User: How does the starting design, a 90-residue minibinder, sit on this Clostridium helix-turn-helix conjugative transposon-like domain-containing protein?

Target: MLKSAKQELQRVVELAKKGDEKAKENIMLRFKPFVKLYVQAVSPVTRHENDLIKVGMLAVLNAIQSYDINKNNFVEYVEGLIKNSFKHAMEK

Starting binder: SLEELLERFKREVERRKEELLQEAKEDPELTPEKAMERFKEFFKKLRKRFDREAAKVPGASKEERERAGQRLDKFVIEQAQDLMRRLDSL

Computed backbone of the complex, before any changes:
Amino acid sequence: MLKSAKQELQRVVELAKKGDEKAKENIMLRFKPFVKLYVQAVSPVTRHENDLIKVGMLAVLNAIQSYDINKNNFVEYVEGLIKNSFKHAMEK
Amino acid sequence: SLEELLERFKREVERRKEELLQEAKEDPELTPEKAMERFKEFFKKLRKRFDREAAKVPGASKEERERAGQRLDKFVIEQAQDLMRRLDSL
């Protein structure tokens, strides 16, 4: 039995930081529906939906590498990076 | 009114979120990824229905309808964030 979902997520993130591809896929699959939902909400008429999804998923990958377990909750950290990446992408 | 419509739809979103949380507690096969995917599909259908009903609101301009949709979208994002965080706590 897992002691907490937070501890398990942190373990998976650490594996992903070390290059474990299954851990990366696990994290990406967990956040992909949220990224898609965010794209739909911020740009409901954009013709570049797939490009924005790609931007959001790259933000997830960046979060894995830059996440500091001592400073942030991972979910909140990823959400912030996703939001910021879309802000920059939509400024064009 | 458009505001009354928006508040009704916000309540639907909250109810669906709580339903998915309860289902995830009861069904180990309903993973956080699957629950979030169901929420995303719910939002897709809900947003189309909101647009249809908003178009019927007397006196509401196109710009007012668009702003209300944006407010609904923002609320759904907030609920999706809460859902995702709470699914991780199960």
């Amino acid at each position: 039995m897992l002691k907490s979902a937070k501890q398990e997520l942190q373990r998976v993130v650490e594996l992903a930081k070390k290059g474990d591809e299954k851990a990366k896929e696990n994290i990406m699959l967990r956040f992909k529906p949220f990224v898609k939902l965010y794209v739909q909400a911020v740009s409901p008429v954009t013709r570049h939906e797939n490009d924005l999804i790609k931007v959001g998923m790259l933000a997830v990958l960046n979060a894995i590498q830059s996440y500091d377990i001592n400073k942030n909750n991972f979910v909140e950290y990823v959400e912030g990076l996703i939001k910021n990446s879309f802000k920059h992408a939509m400024e064009k | 009114s458009l505001e009354e419509l928006l508040e009704r739809f916000k309540r639907e979103v909250e109810r669906r979120k709580e339903e998915l949380l309860q289902e995830a507690k009861e069904d180990p096969e309903l993973t956080p990824e699957k629950a979030m995917e169901r929420f995303k599909e719910f939002f897709k259908k809900l947003r189309k229905r909101f647009d249809r009903e908003a178009a019927k609101v007397p006196g509401a301009s196109k710009e007012e309808r668009e702003r209300a949709g944006q407010r609904l979208d923002k609320f759904v994002i907030e609920q999706a964030q809460d859902l995702m965080r709470r699914l991780d706590s199960l």

Expert: Its second and third helices cover a largely hydrophobic patch around the target's Phe34, Leu37 and Ala41, with salt bridges to the target's Arg30 and Glu79. All structures and binding changes here are computed predictions rather than experimental observations. Each round makes swaps in the baseline, the best binder so far, which changes only when a variant beats it.

User: What happens with leucine in place of Asp73, which rests against the target's Ala41?

Expert: It is predicted to weaken binding greatly. No reliable bound arrangement emerges, so contacts cannot explain the loss.

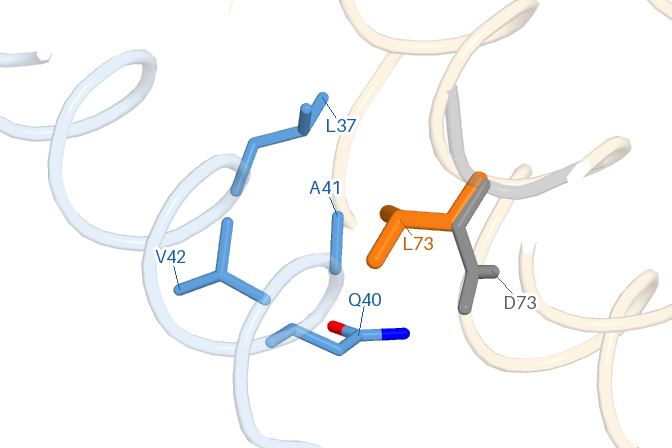
Leucine in place of Asp73, overlaid on the baseline pose near target Ala41, with the old side chain gray, the new one orange and target residues blue. In every panel, a dashed line is a polar contact in that particular model; a bond that most other predictions lack is treated as absent in the text.

User: And leucine in place of Met84, which touches the target's Phe31, Phe34, Val75 and Glu79?

Expert: Predicted binding hardly changes. Leucine loses Glu79 but keeps the hydrophobic partners, which probably makes it an adequate substitute.

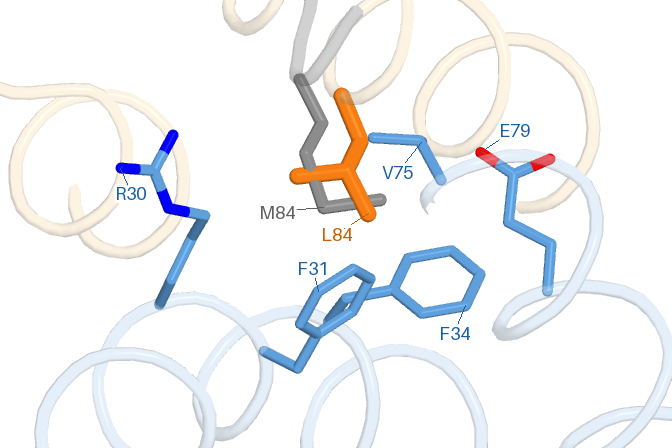
Leucine in place of Met84, with target Phe31, Phe34, Val75 and Glu79.

User: Next come leucine in place of Ile77, glutamate in place of Gln81 and arginine in place of Met84. The originals cover the target's Phe31, Phe34, Tyr38, Ala41, Val75 and Glu79.

Expert: Together they are predicted to weaken binding sharply, leaving the placement uncertain. Burying arginine among hydrophobic residues may be costly, but no single swap can be blamed.

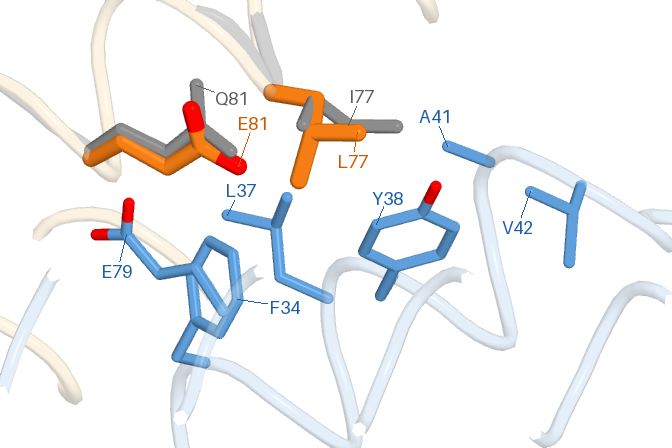
Leucine in place of Ile77 and glutamate in place of Gln81, overlaid on the baseline pose near target Phe34, Tyr38 and Glu79.

User: What about asparagine in place of Asp73, beside the target's Ala41?

Expert: This is predicted to strengthen binding greatly, and becomes the baseline. Asparagine keeps the contact and hydrogen-bonds to Ala41's backbone. Its amide can donate a hydrogen bond, unlike charged aspartate or leucine. A compact, neutral residue seems to suit this spot.

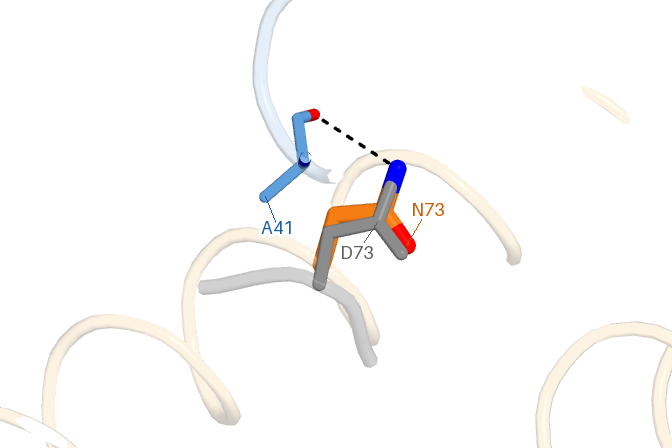
Asparagine in place of Asp73, with target Ala41.

User: Now take arginine in place of Glu33, asparagine in place of Glu37 and leucine in place of Phe43. Glu33 touches the target's Pro33, Glu37 grazes it, and Phe43 covers the target's Leu37, Gln40 and Ala41.

Expert: The combination is predicted to weaken binding severely, and the binder finds no dependable position. Losing the ring could matter, though this round cannot separate the swaps.

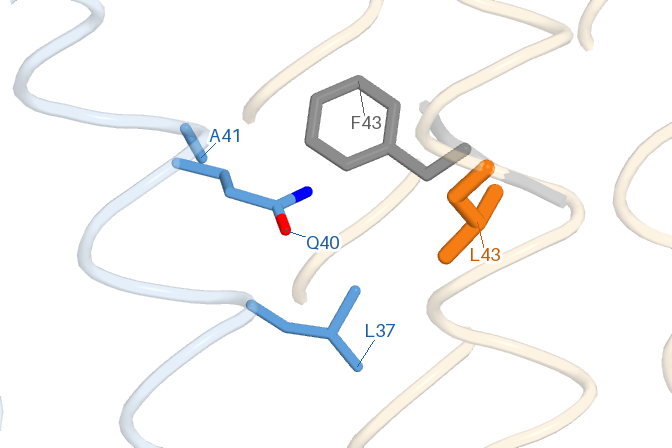
Leucine in place of Phe43, with target Leu37, Gln40 and Ala41.

User: How about phenylalanine in place of Arg85, which touches the target's Glu76 and forms a salt bridge with its Glu79?

Expert: That is predicted to weaken binding substantially. The ring only brushes the target's Val75, which binder Met84 stops touching. A large hydrophobic group probably sits poorly beside these acidic residues.

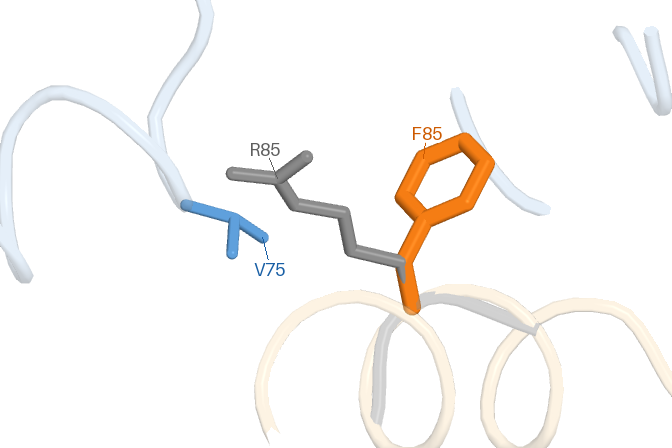
Phenylalanine in place of Arg85 near target Val75, with the old binder overlaid on the new pose.

User: In the baseline, Asp88 touches the target's Val75 and shares a backbone-to-backbone hydrogen bond with its Lys6. What does leucine in place of Asp88 do?

Expert: It is predicted to weaken binding a great deal. Leucine meets the target's Phe31, Phe34 and Val75, but the binder shifts, and its Met36 and Phe39 lose their hold. The new packing apparently comes at the second helix's expense.

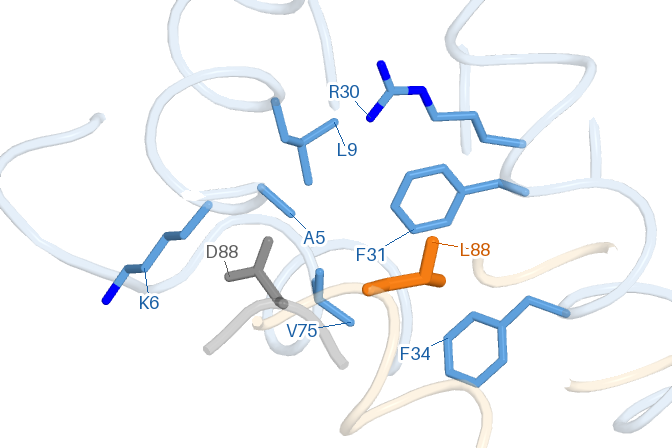
Leucine in place of Asp88, with target Phe31, Phe34 and Val75.

User: And lysine in place of Asp88, starting from those same contacts?

Expert: Lysine is also predicted to weaken binding heavily, with no trustworthy docking. Repulsion from the target's nearby Lys6 and Arg30 is a possible cause.

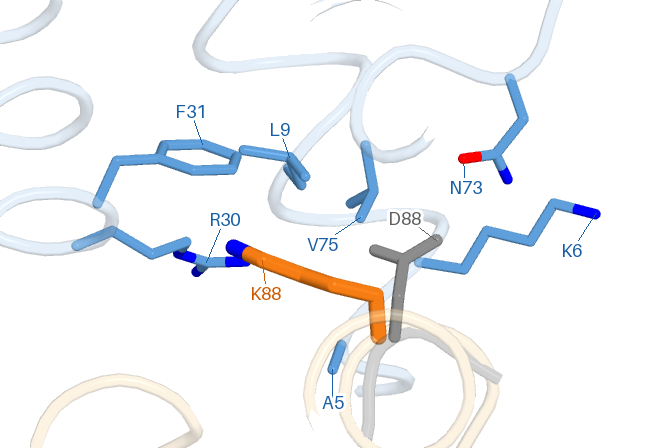
Lysine in place of Asp88, overlaid on the baseline pose near target Lys6, Arg30 and Val75.

User: What about aspartate in place of Arg85, the neighbor of the target's Glu76 and Glu79?

Expert: Predicted binding stays about level, although the salt bridge disappears and like charges sit close together. The bridge therefore seems dispensable. Given the phenylalanine result, staying polar may matter more than the sign of the charge.

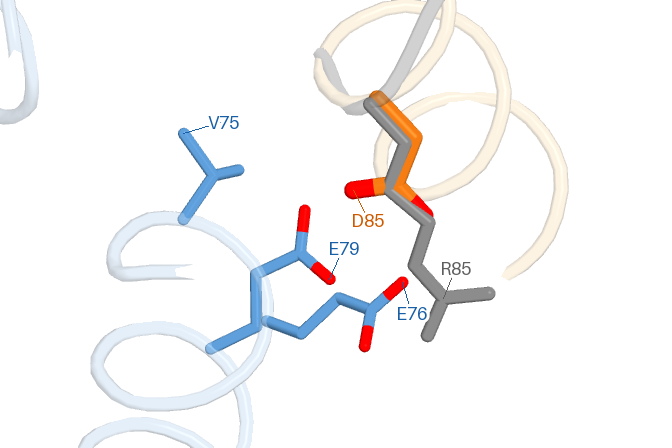
Aspartate in place of Arg85, with target Glu76 and Glu79.

User: Next is phenylalanine in place of Lys40, which lies along the target's Lys36 and Leu37.

Expert: No real change in binding is predicted. The ring keeps both contacts and reaches the target's Gln40, while binder Glu37 gains a salt bridge to target Lys36. Extra contacts evidently need not bring a gain.

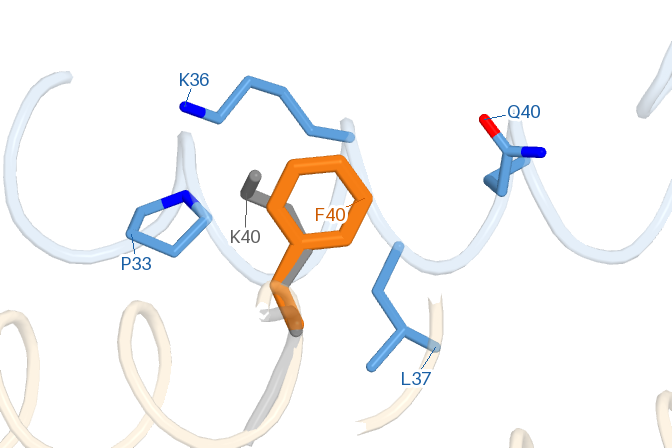
Phenylalanine in place of Lys40, with target Lys36, Leu37 and Gln40.

User: What about leucine in place of Phe43 on its own, over the target's Leu37, Gln40 and Ala41?

Expert: It is predicted to weaken binding drastically, and no convincing complex forms. This swap alone could account for the earlier combined loss. Leucine probably cannot cover the surface as the broad ring does.

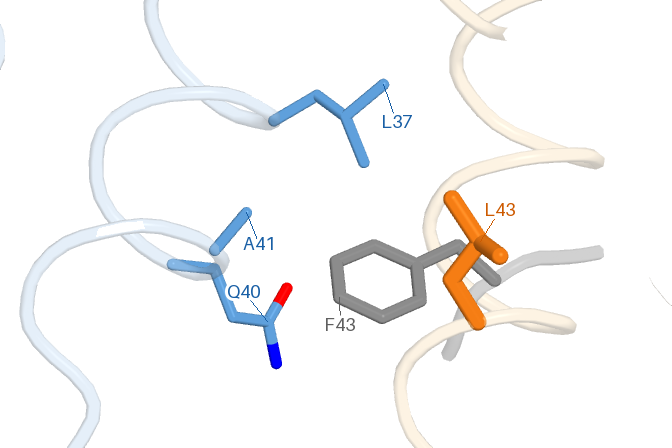
Leucine in place of Phe43, with target Leu37, Gln40 and Ala41.

User: Consider tyrosine in place of Lys40, arginine in place of Gln70 and methionine in place of Gln81. Lys40 touches the target's Lys36 and Leu37, Gln70 has no lasting contact, and Gln81 meets the target's Phe34 and Glu79.

Expert: The set is predicted to strengthen binding and becomes the baseline. Tyrosine keeps lysine's partners, arginine skims the target's Lys92, and methionine adds the target's Tyr38 and Lys83. Binder Glu37 also pairs with target Lys36. Methionine plausibly suits its aromatic neighbors, but the credit belongs to the set.

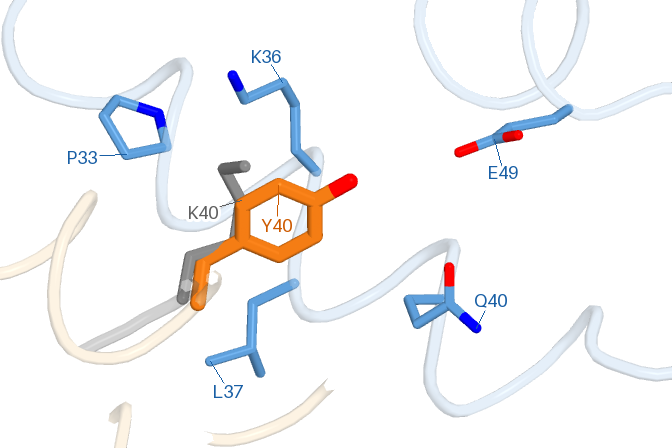
Tyrosine in place of Lys40, with target Lys36, Leu37 and Gln40.

User: And glutamine in place of Glu41, which has no regular contact with the target?

Expert: Predicted binding is essentially unchanged. Glutamine stays clear of the target too, so the charge here probably matters little.

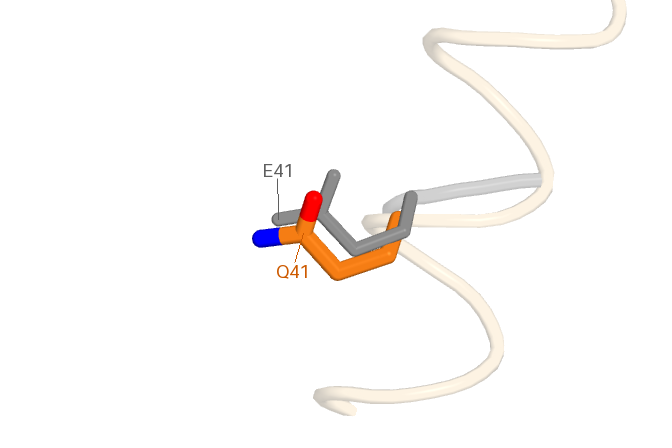
Glutamine in place of Glu41, with no target residue close enough to draw.

User: Asp88 now forms a salt bridge with the target's Arg30 and touches its Val75. What does tyrosine in place of Asp88 do?

Expert: It is predicted to strengthen binding and joins the baseline. Tyrosine lies against the target's Ala5, Leu9, Arg30 and Val75, and hydrogen-bonds to Arg30. It seems to combine hydrophobic coverage with a polar partner for that arginine, which neither leucine nor lysine offers.

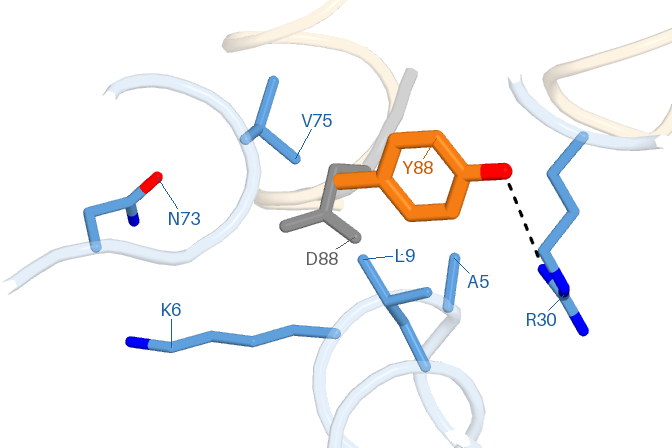
Tyrosine in place of Asp88, with target Ala5, Leu9, Arg30 and Val75.

User: Now take histidine in place of Pro32, leucine in place of Lys74 and asparagine in place of Ala80. Pro32 grazes the target's Ala5, Lys74 grazes its Met90, and Ala80 sits against its Phe34 and Leu37.

Expert: These are predicted to weaken binding. Histidine still brushes Ala5, leucine loses contact, and asparagine keeps alanine's partners while hydrogen-bonding to Phe34's backbone. Binder Tyr88 leaves target Ala5. A larger polar group may crowd position 80, though none of these swaps is isolated.

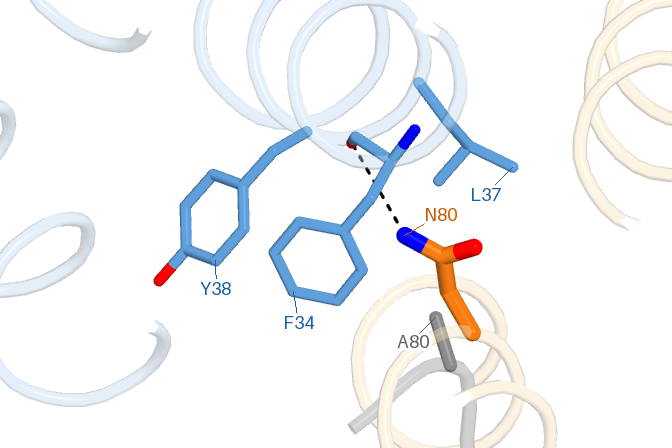
Asparagine in place of Ala80, with target Phe34, Leu37 and Tyr38.

User: What about tryptophan in place of Phe39, which leans on the target's Leu37?

Expert: The swap is predicted to weaken binding. Tryptophan still touches Leu37 and binder Ile77 reaches it, but binder Val76 and Ala80 lose it. The bigger ring probably disturbs the close fit around that leucine.

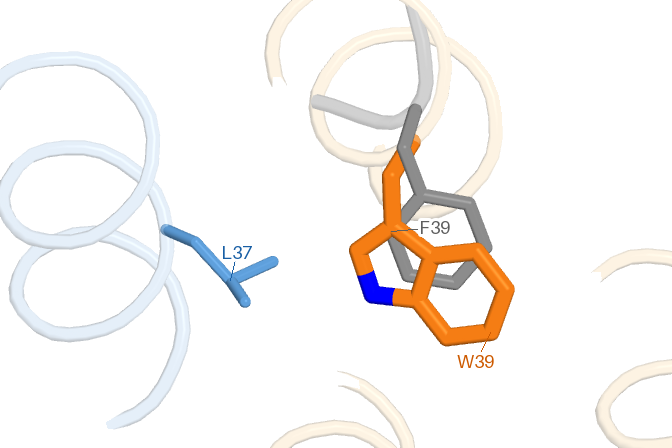
Tryptophan in place of Phe39, with target Leu37.

User: Next come glycine in place of Asn73, glutamate in place of Met81 and glutamine in place of Met84. Asn73 hydrogen-bonds to the target's Ala41, Met81 touches its Phe34 and Glu79, and Met84 its Phe31 and Phe34.

Expert: Predicted binding is much the same, so the baseline stays. Glycine only skims Ala41, and glutamate keeps its partners but puts like charge near Glu79. Glutamine adds the target's Val75 and a hydrogen bond to Glu79. Gains may offset losses, or shedding aspartate's charge without adding bulk may matter more at 73 than the hydrogen bond.

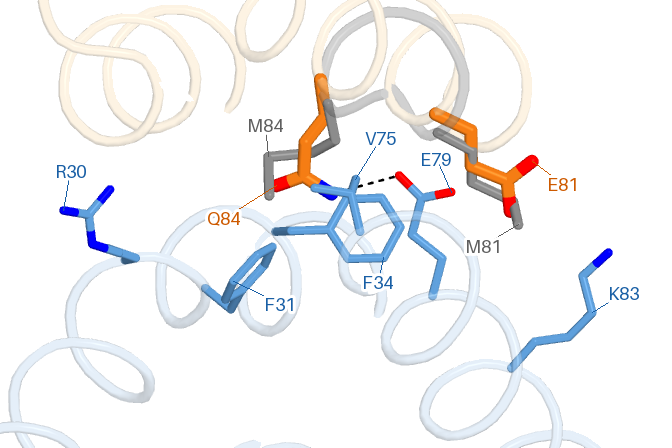
Glutamine in place of Met84 and glutamate in place of Met81, with target Phe31, Phe34, Val75 and Glu79.

User: And arginine in place of Lys44, which touches the target's Gln40?

Expert: It makes little difference to predicted binding. Arginine keeps no steady hold on the target, suggesting that this contact contributes little.

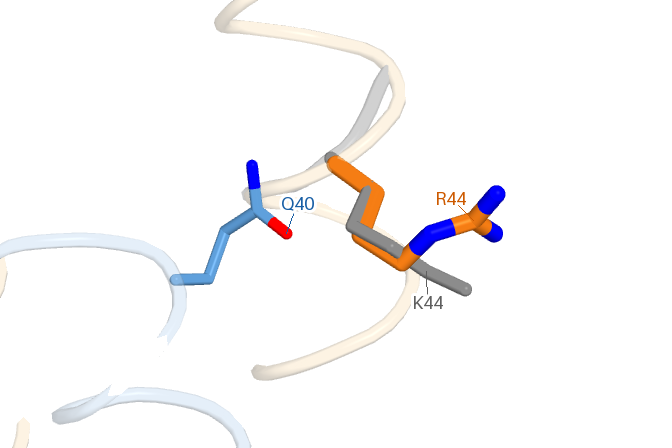
Arginine in place of Lys44, with target Gln40.

User: Which design comes out best overall?

Expert: The one carrying Tyr40, Arg70, Asn73, Met81 and Tyr88. Together, these swaps are predicted to strengthen binding greatly over the start, with a confidently modelled interface.

Final binder: SLEELLERFKREVERRKEELLQEAKEDPELTPEKAMERFYEFFKKLRKRFDREAAKVPGASKEERERAGRRLNKFVIEQAMDLMRRLYSL

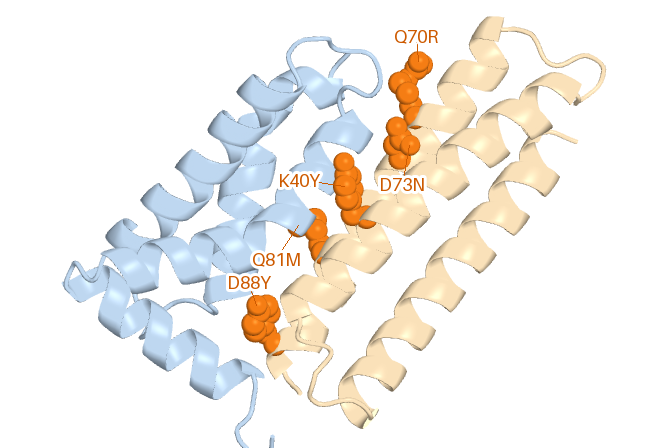
The whole final complex, with the target pale blue, the binder pale orange and side chains that differ from the start as orange spheres.

User: So what does this target want from a binder?

Expert: The predictions favor a close hydrophobic fit around the target's Phe34, Leu37 and Ala41. On the binder, that means phenylalanine at 39 and 43, supported by Met36, Val76, Ile77 and Ala80, with methionine or leucine at 84. They favor compact, neutral asparagine at 73, by the target's Ala41 backbone, and tyrosine at 88, offering both a ring and a hydrogen bond to the target's Arg30. Tyr40, Arg70 and Met81 are supported only as a group. Position 85 seems to need a polar side chain of either charge, while 41 and 44 tolerate conservative swaps.

They argue against leucine at 43, 73 or 88, lysine at 88, tryptophan at 39 and phenylalanine at 85. Even beside this hydrophobic patch, a greasier side chain is no substitute for one that fits.